# Interface mutations in a nanobody against a CoA-binding domain-containing protein

Target, a CoA-binding domain-containing protein from Bacteroidota (possibly one domain of it): MKKTTLVIGASLNESRYSNKAIRLLVENEINTLAIGIKEGEVSDVHICVEKELFENIDTVTLYINPIIQKGYYDYILSLKPVRVIFNPGTENNEFIEILKSNNILVEEACTLVLLSTNQYN

Starting binder, a 125-residue nanobody (VHH): EVQLVESGGGVVQPGRSLRLSCAASGFTLGGYGMHWVRQAPGKGLEWIGNIDPLGELDYNPSLKSLVTISRDDSTNTLYLQMNSLRAEDTAIYYCAREDQGDGDDKTGLEYLTSWGKGTLVTVSS

Predicted complex (target, then binder):
Amino acid sequence: MKKTTLVIGASLNESRYSNKAIRLLVENEINTLAIGIKEGEVSDVHICVEKELFENIDTVTLYINPIIQKGYYDYILSLKPVRVIFNPGTENNEFIEILKSNNILVEEACTLVLLSTNQYN
Amino acid sequence: EVQLVESGGGVVQPGRSLRLSCAASGFTLGGYGMHWVRQAPGKGLEWIGNIDPLGELDYNPSLKSLVTISRDDSTNTLYLQMNSLRAEDTAIYYCAREDQGDGDDKTGLEYLTSWGKGTLVTVSS
């Protein structure tokens, strides 16, 4: 059973890191789901604009800043992911402490680098 | 505190080469997309190129043959090598950091949220 990654802050703009991350996740045959502010598709991954009740999320990778993250705390906790990745510029000590107190692994890293160096799994 | 400090500017003769440096502090430079941008007198900002966390380079097509971007992770420093300089290359040169967390509501140079103060390059005979 393949592990599922949810990308939060997904972008249709090919120059943005969240767009590059979706494409690289798909290239690495990782089940990929996405939430962003504009509905669309990236490498056949649909970008949802609502906080969908996804099941079996292993990893949430964040492409939203700490201010926007405040609206996602309860949602992300409800997904019960194994890991949350804070990409460069998204680090949030408040949320990191919340995640750790709920036994969720925290990784401060660039998802593209993890995928490209075989360190994602 | 995030800081970017450009250096290496000055007066240089046409046809010569120049290497600019951008010293980063308060963050690890290699984790971010890092950009060079310039502004000639009386003109708008012109994007030169970038290096991403994977080391991949992208350049303004009009400048690609004249410039090379590199970084040294051990010194947390970004570089711009410029060759065959011309009078029209006279400008203030900036380095800037690209955030990964702003979503889809910005375009172009708006993603560059942390900028240095710039270094002046004057190409003059």
């Amino acid at each position: 059973m393949k592990k599922t990654t949810l990308v939060i802050g997904a972008s249709l703009n090919e120059s943005r890191y969240s767009n590059k991350a979706i494409r690289l996740l798909v290239e690495n045959e990782i089940n990929t789901l996405a939430i962003g502010i504009k509905e669309g598709e990236v490498s056949d991954v649909h970008i949802c604009v609502e906080k969908e009740l996804f099941e079996n999320i292993d990893t949430v990778t964040l492409y939203i800043n700490p201010i926007i993250q405040k609206g996602y705390y309860d949602y992300i906790l409800s997904l019960k992911p194994v890991r949350v990745i804070f990409n460069p510029g998204t680090e949030n000590n408040e949320f990191i402490e919340i995640l750790k107190s709920n036994n969720i692994l925290v990784e401060e890293a660039c998802t593209l680098v993890l995928l490209s160096t075989n360190q994602y799994n | 505190e995030v800081q970017l400090v450009e250096s290496g500017g000055g007066v240089v003769q046409p046809g010569r080469s120049l290497r600019l440096s951008c010293a980063a502090s308060g963050f690890t430079l290699g984790g971010y997309g890092m950009h060079w941008v310039r502004q000639a007198p009386g003109k708008g900002l012109e994007w030169i190129g970038n290096i991403d966390p994977l080391g991949e380079l992208d350049y303004n097509p009009s400048l690609k043959s004249l410039v090379t971007i590199s970084r040294d992770d051990s010194t947390n420093t970004l570089y711009l090598q410029m060759n065959s300089l011309r009078a029209e290359d006279t400008a203030i040169y900036y380095c800037a950091r690209e955030d990964q967390g702003d979503g889809d509501d910005k375009t172009g140079l708006e993603y560059l949220t942390s900028w240095g103060k710039g270094t002046l390059v004057t190409v003059s005979s």

The site combines target loops, carrying R16, Y63 and P88, with helices carrying Y17, L112 and V113. At the start, all three of the binder's complementarity-determining regions (CDRs) meet target Y17. CDR1 also touches target P88, CDR2 covers target C110, L112 and V113, and CDR3 reaches target R16, Y63 and P88.

The structures and binding outcomes here are computed predictions of the interface, unsupported by any experiment. Numbering is sequential along each chain and follows no antibody scheme. Each candidate mutates the parent sequence, meaning the best binder design so far.

## Candidate 1

What Q to Y at position 100 does is sharply reduce predicted binding. In CDR3, Q100 lies against target Y17, Y63, N87 and P88, and its backbone hydrogen-bonds to that of P88. The variant cannot be placed reliably, perhaps because a rigid ring fits this space poorly. Q100 stays.

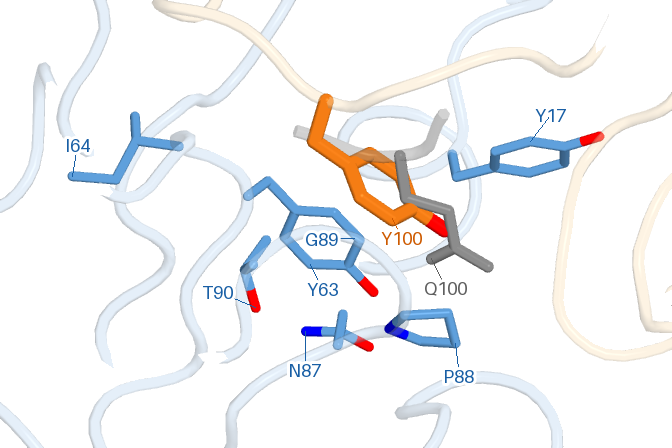
Q to Y at position 100, with the old side chain gray, the new one orange, and target residues including Y17, Y63 and P88 blue. Only one of the repeated predictions is pictured each time, with dashes for its possible hydrogen bonds; the text follows the consensus of the predictions, so the two can differ.

## Candidate 2

With D to F at position 52 and D to V at position 104, predicted binding seems far weaker than for the parent sequence. D52 in CDR2 touches target Y17, while D104 in CDR3 hydrogen-bonds to target S11 and touches target I37. Making both hydrophobic leaves no dependable model, so neither can be blamed alone. Both aspartates stay.

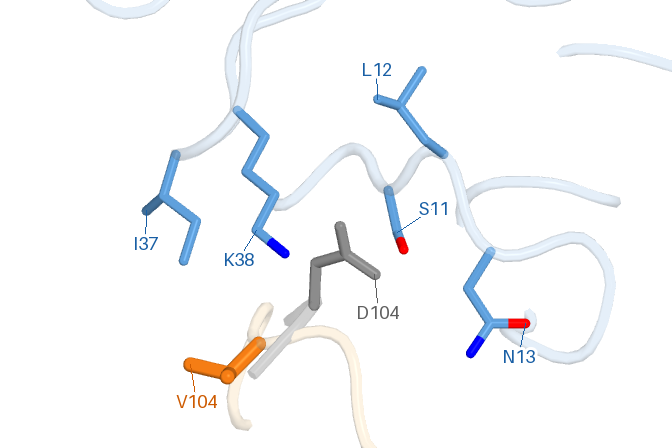
D to V at position 104, near target S11 and I37.

## Candidate 3

Introduced into the parent sequence, G to A at position 33 and D to I at position 52 produce a large loss in predicted binding. Both original residues meet target Y17, with G33 in CDR1 using a backbone hydrogen bond. Added bulk may crowd that tyrosine, but the variant's placement is too uncertain to tell. Neither mutation is kept.

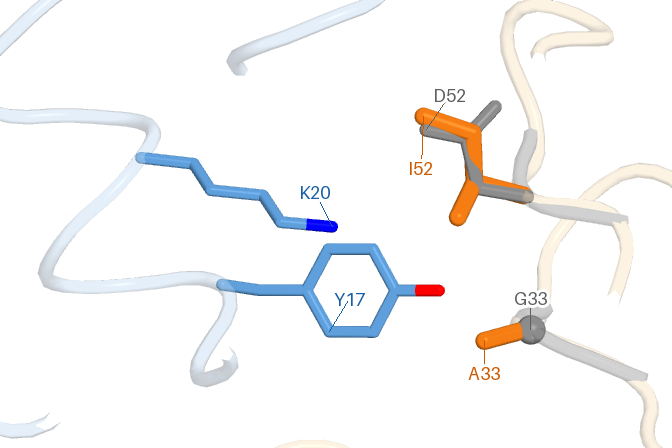
G to A at position 33 and D to I at position 52, overlaid on the parent's pose beside target Y17 and K20.

## Candidate 4

The variant with P to L at position 53 is predicted to be a far worse binder than the parent sequence. P53 in CDR2 rests against target Y17 and C110. Leucine is larger and releases proline's backbone restraint, and either change could explain why no convincing complex emerges. Proline is retained.

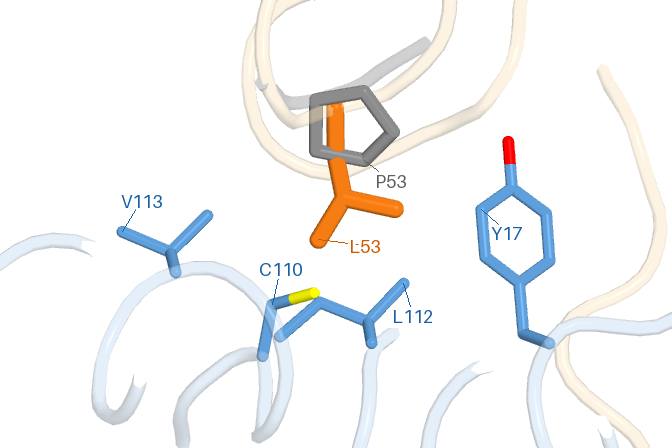
P to L at position 53, overlaid on the parent's pose near target Y17 and C110.

## Candidate 5

For L to F at position 54, the prediction is much weaker binding. L54 in CDR2 meets target L112 and V113, matching aliphatic side chains to one another. The variant has no trustworthy placement, suggesting that shape matters here as well as hydrophobicity. Leucine stays.

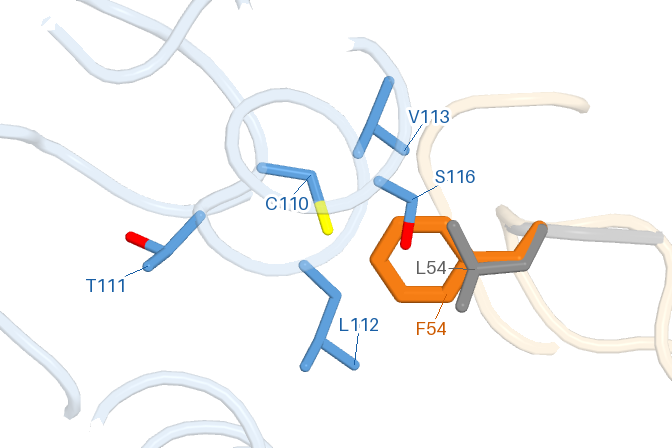
L to F at position 54, overlaid on the parent's pose near target L112, V113 and S116.

## Candidate 6

In essence, G to F at position 33 and D to M at position 52 greatly reduce predicted binding. Two bulkier hydrophobic residues replace the glycine and aspartate that contact target Y17. Crowding is again plausible, although there is no reliable model to confirm it. The parent sequence is unchanged.

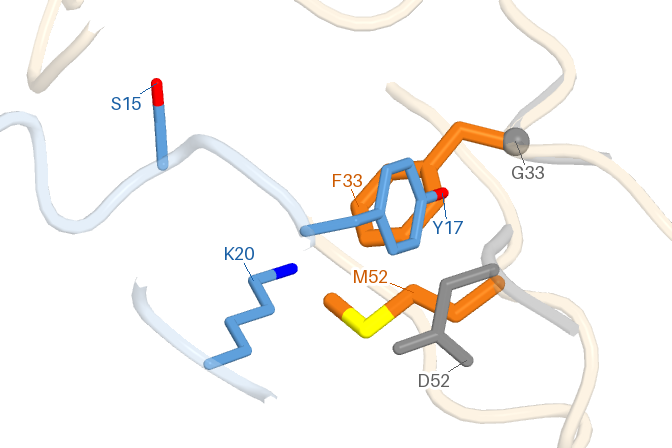
G to F at position 33 and D to M at position 52, overlaid on the parent's pose near target S15, Y17 and K20.

## Candidate 7

With G to E at position 31 and Q to S at position 100, modelled binding seems weaker than for the parent sequence. G31 in CDR1 only grazes target P88, whereas Q100 nestles between that proline and target Y17 and Y63. Serine may underfill this space, but the placement is uncertain and the new charge could also contribute. Both mutations are dropped.

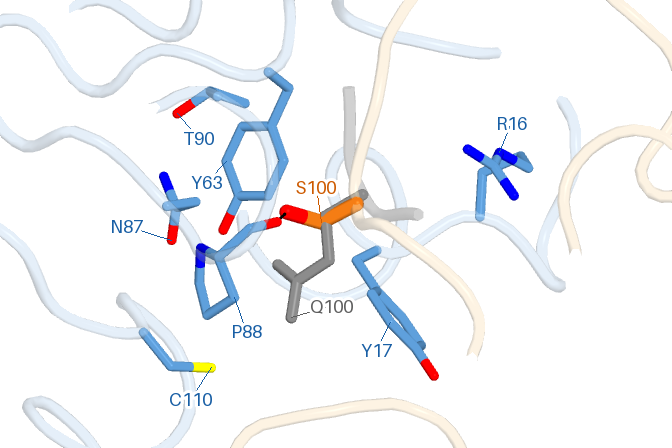
Q to S at position 100, among target Y17, Y63 and P88.

## Candidate 8

Introduced into the parent sequence, Y to R at position 111 produces a large gain in predicted binding. Both side chains lie against target R16, and arginine brings a normally repulsive like charge, so the direct contact does not explain the gain.

Elsewhere in CDR3, the salt bridge to target R16 passes from E98 to D104, and the backbone hydrogen bond passes from D99 to K106. The loop may therefore settle into a better arrangement. R111 is carried forward.

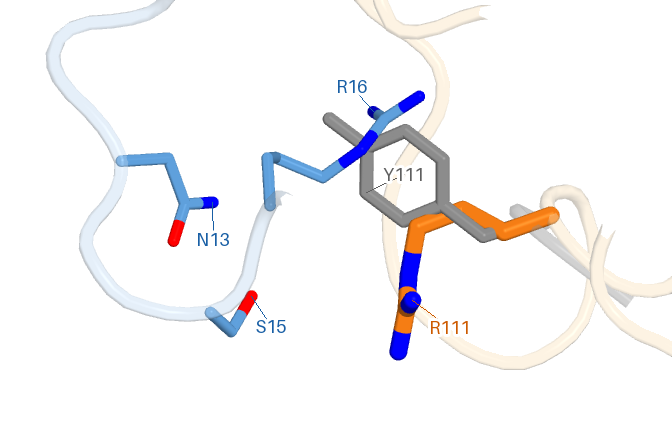
Y to R at position 111, near target N13, S15 and R16.

## Candidate 9

The variant with Y to E at position 32 is expected to be a far worse binder than the parent sequence. This CDR1 position still touches target P88, while binder P53 gains contact with target L112 and binder Q100 loses target N87. Aromatic rings stack well on proline, and a carboxylate is probably a poor substitute. Y32 stays.

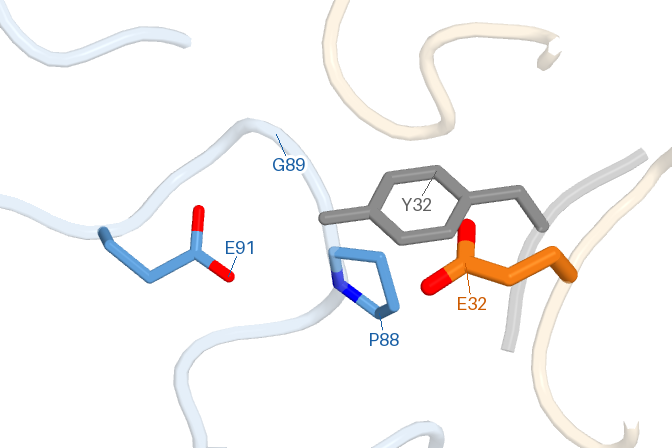
Y to E at position 32, near target P88, G89 and E91.

## Candidate 10

For Y to L at position 32, the prediction is a steep fall in binding. Leucine keeps the contact with target P88 and adds no charge. Together with the glutamate result, this suggests that the aromatic ring itself matters. The mutation is discarded.

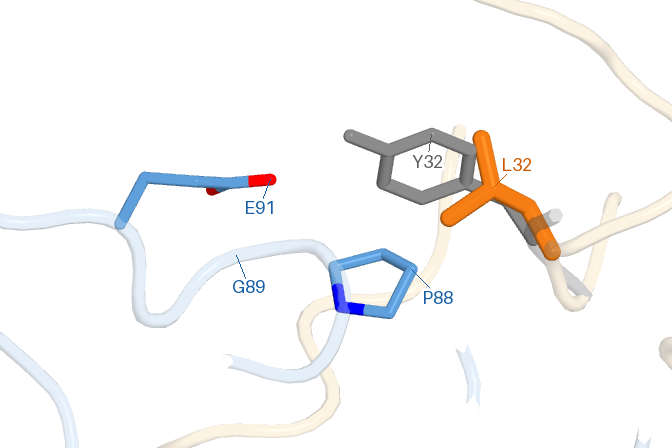
Y to L at position 32, near target P88, G89 and E91.

## Candidate 11

What D to W at position 52 and L to Y at position 54 do is greatly reduce predicted binding. In the current parent sequence, D52 forms a salt bridge with target K20, and L54 touches target L112. Both new rings contact those target residues, W52 also reaches target Y17, and binder E56 takes over the salt bridge. The added packing apparently cannot replace the original fit, although the mutations' separate effects are unknown. Neither is kept.

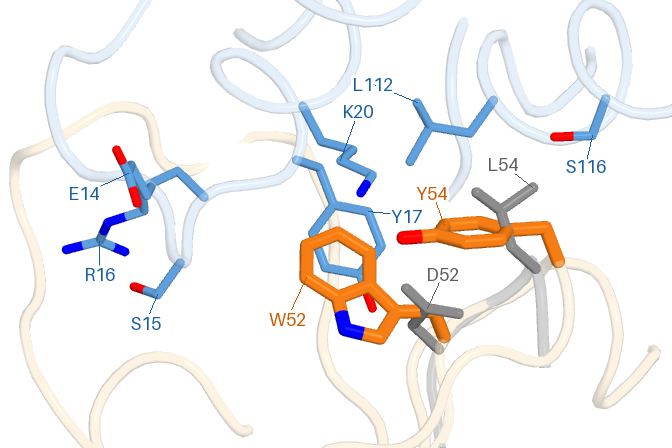
D to W at position 52 and L to Y at position 54, near target Y17, K20 and L112.

## Candidate 12

With G to A at position 33 and D to Y at position 99, computed binding seems far weaker than for the parent sequence. G33 hydrogen-bonds to target Y17, and D99 in CDR3 rests on target G89. The variant finds no dependable placement and is dropped. Position 33 may lack room for a side chain, but it has only been changed alongside another residue.

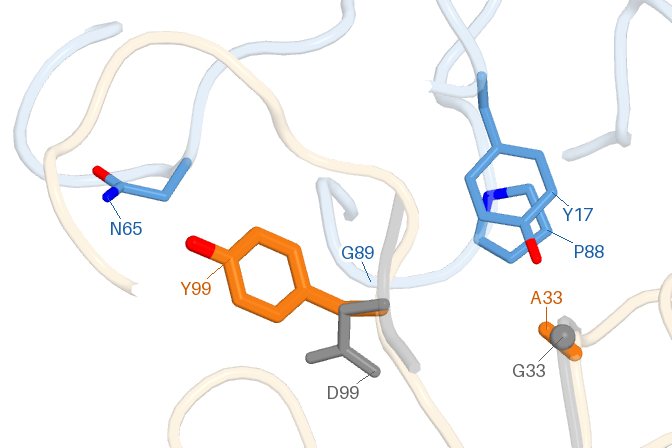
G to A at position 33 and D to Y at position 99, near target Y17, P88 and G89.

## Candidate 13

Introduced together, G to L at position 31 and G to D at position 103 produce a gain in predicted binding. G31 merely brushes target P88 and C110, whereas L31 makes a hydrophobic contact with target V113. In CDR3, position 103 trades a backbone hydrogen bond with target Y63 for contact with target I68.

In the resulting model, binder D102 bonds to the backbone of target Y63 and forms a salt bridge with target R16. Either mutation could account for the gain, and both are carried forward.

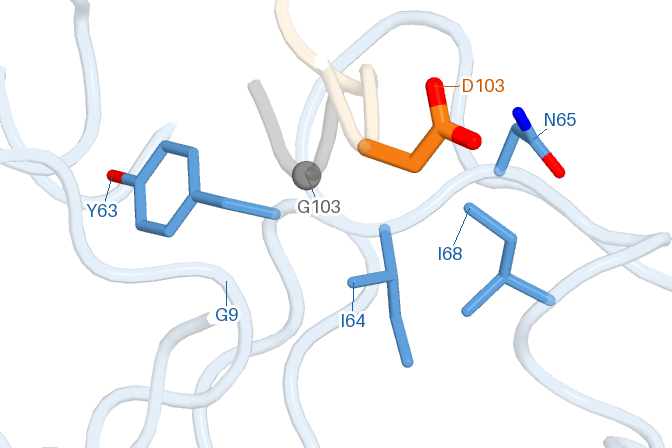
G to D at position 103, near target Y63, N65 and I68.

## Candidate 14

The variant with Q to V at position 100 is predicted to be a far worse binder than the parent sequence. Valine still touches target Y17, Y63 and P88 but loses the backbone hydrogen bond to P88. Binder E98 loses its hydrogen bond to target Y17 and binder D102 its salt bridge, while binder D104 gains a bond to target S11. A short, branched side chain seems to disturb the loop's polar network. Q100 stays.

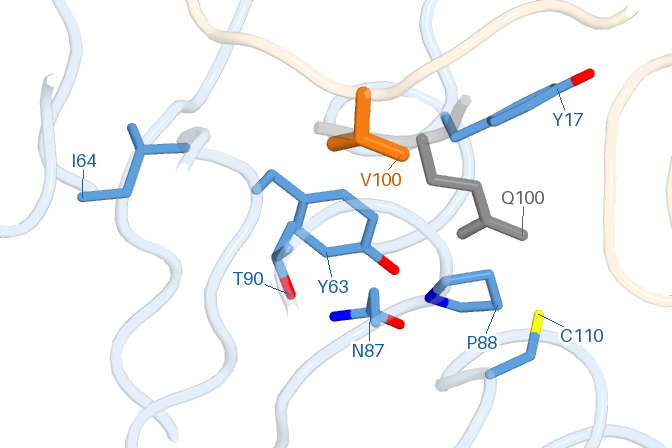
Q to V at position 100, among target Y17, Y63 and P88.

## Candidate 15

For L to V at position 31 and Y to W at position 32, the prediction is roughly unchanged binding. V31 keeps target V113 and adds target P88 and C110, while W32 keeps target P88 and adds target G89. Preserving an aliphatic residue beside an aromatic one may explain the tolerance. The extra contacts bring no clear advantage, and the parent sequence stands.

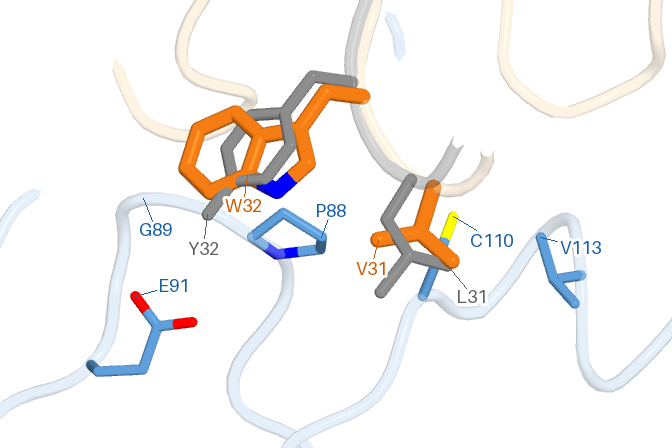
L to V at position 31 and Y to W at position 32, near target P88, C110 and V113.

## Candidate 16

In essence, R to G at position 111 reduces predicted binding. Glycine gives up the contact with target R16 and finds no lasting replacement, although binder D104 now touches and hydrogen-bonds to target S11. Arginine's packing, or its influence on loop shape, appears to outweigh the charge repulsion. R111 is retained.

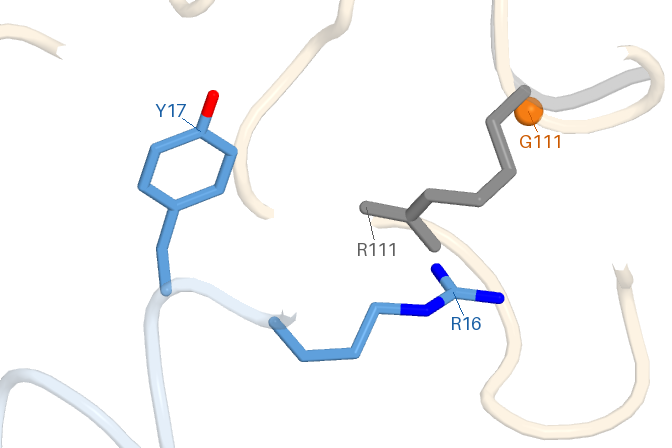
R to G at position 111, near target R16 and Y17.

## Candidate 17

With E to V at position 98, modelled binding seems weaker than for the parent sequence. Valine at this CDR3 position still touches target Y17 but lacks glutamate's hydrogen bond to it. Binder D102 also loses its salt bridge with target R16. These polar losses probably outweigh a new contact between binder D52 and target Y17. E98 stays.

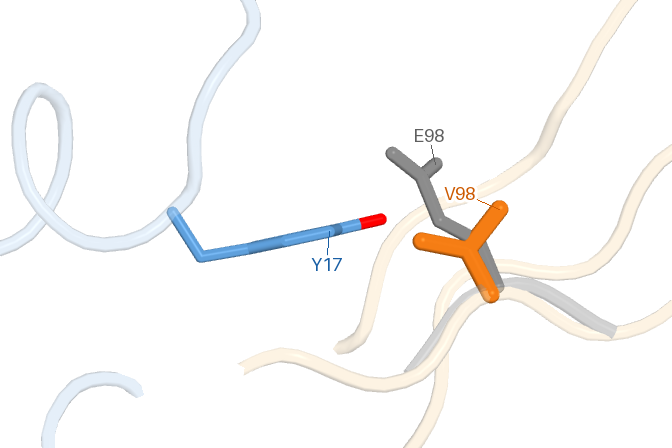
E to V at position 98, beside target Y17.

## Candidate 18

Introduced together, P to V at position 53 and K to E at position 106 produce a loss in predicted binding. V53 exchanges target C110 for target L112 and V113, and adds a backbone hydrogen bond to its contact with target Y17. That tyrosine also gains contact with binder D52 but loses its bond to binder E98.

In CDR3, K106 bonds through its backbone to target R16, which E106 scarcely reaches despite its complementary charge. Either mutation may be responsible, and neither is kept.

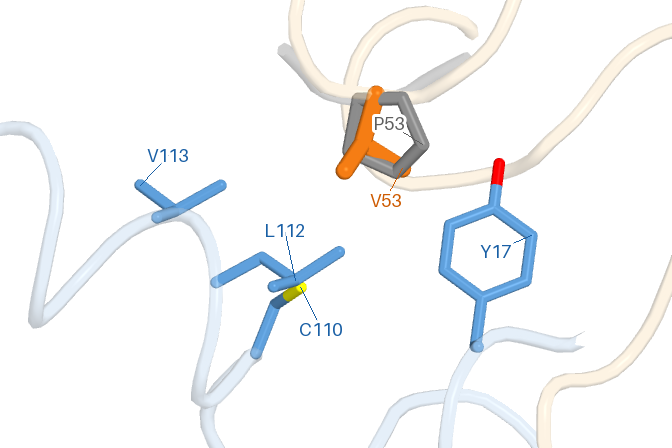
P to V at position 53, near target Y17, L112 and V113.

## The resulting design and the target's preferences

The best design is candidate 13, which carries G to L at position 31, G to D at position 103 and Y to R at position 111. Its interface is confidently modelled, and its predicted binding is far better than that of the start.

Final sequence: EVQLVESGGGVVQPGRSLRLSCAASGFTLGLYGMHWVRQAPGKGLEWIGNIDPLGELDYNPSLKSLVTISRDDSTNTLYLQMNSLRAEDTAIYYCAREDQGDDDDKTGLERLTSWGKGTLVTVSS

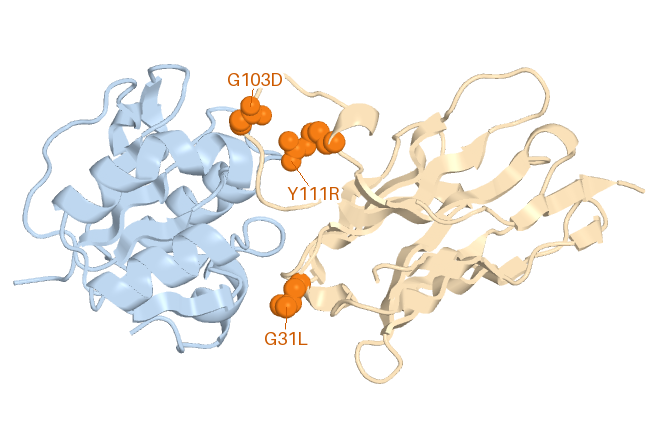
The whole final complex, with the target pale blue, the binder pale orange, and side chains that differ from the start as orange spheres.

The predictions favor a close fit around target Y17 and P88. On the binder, this means glutamine at 100, a hydrogen-bonding glutamate at 98, an aromatic residue at 32 and proline at 53, with leucine at 54 covering target L112. Paired mutations give less direct support for glycine at 33, aspartate at 52 facing target K20, an aliphatic residue at 31 against target V113, and aspartate at 103 beside target I68. Around target R16, the favored arrangement combines binder R111, a salt bridge from D102 and the backbone of K106.

The predictions disfavor added bulk at binder positions 33 and 52 to 54, loss of the ring at 32, and mutations that preserve packing while sacrificing the hydrogen bonds of E98 and Q100.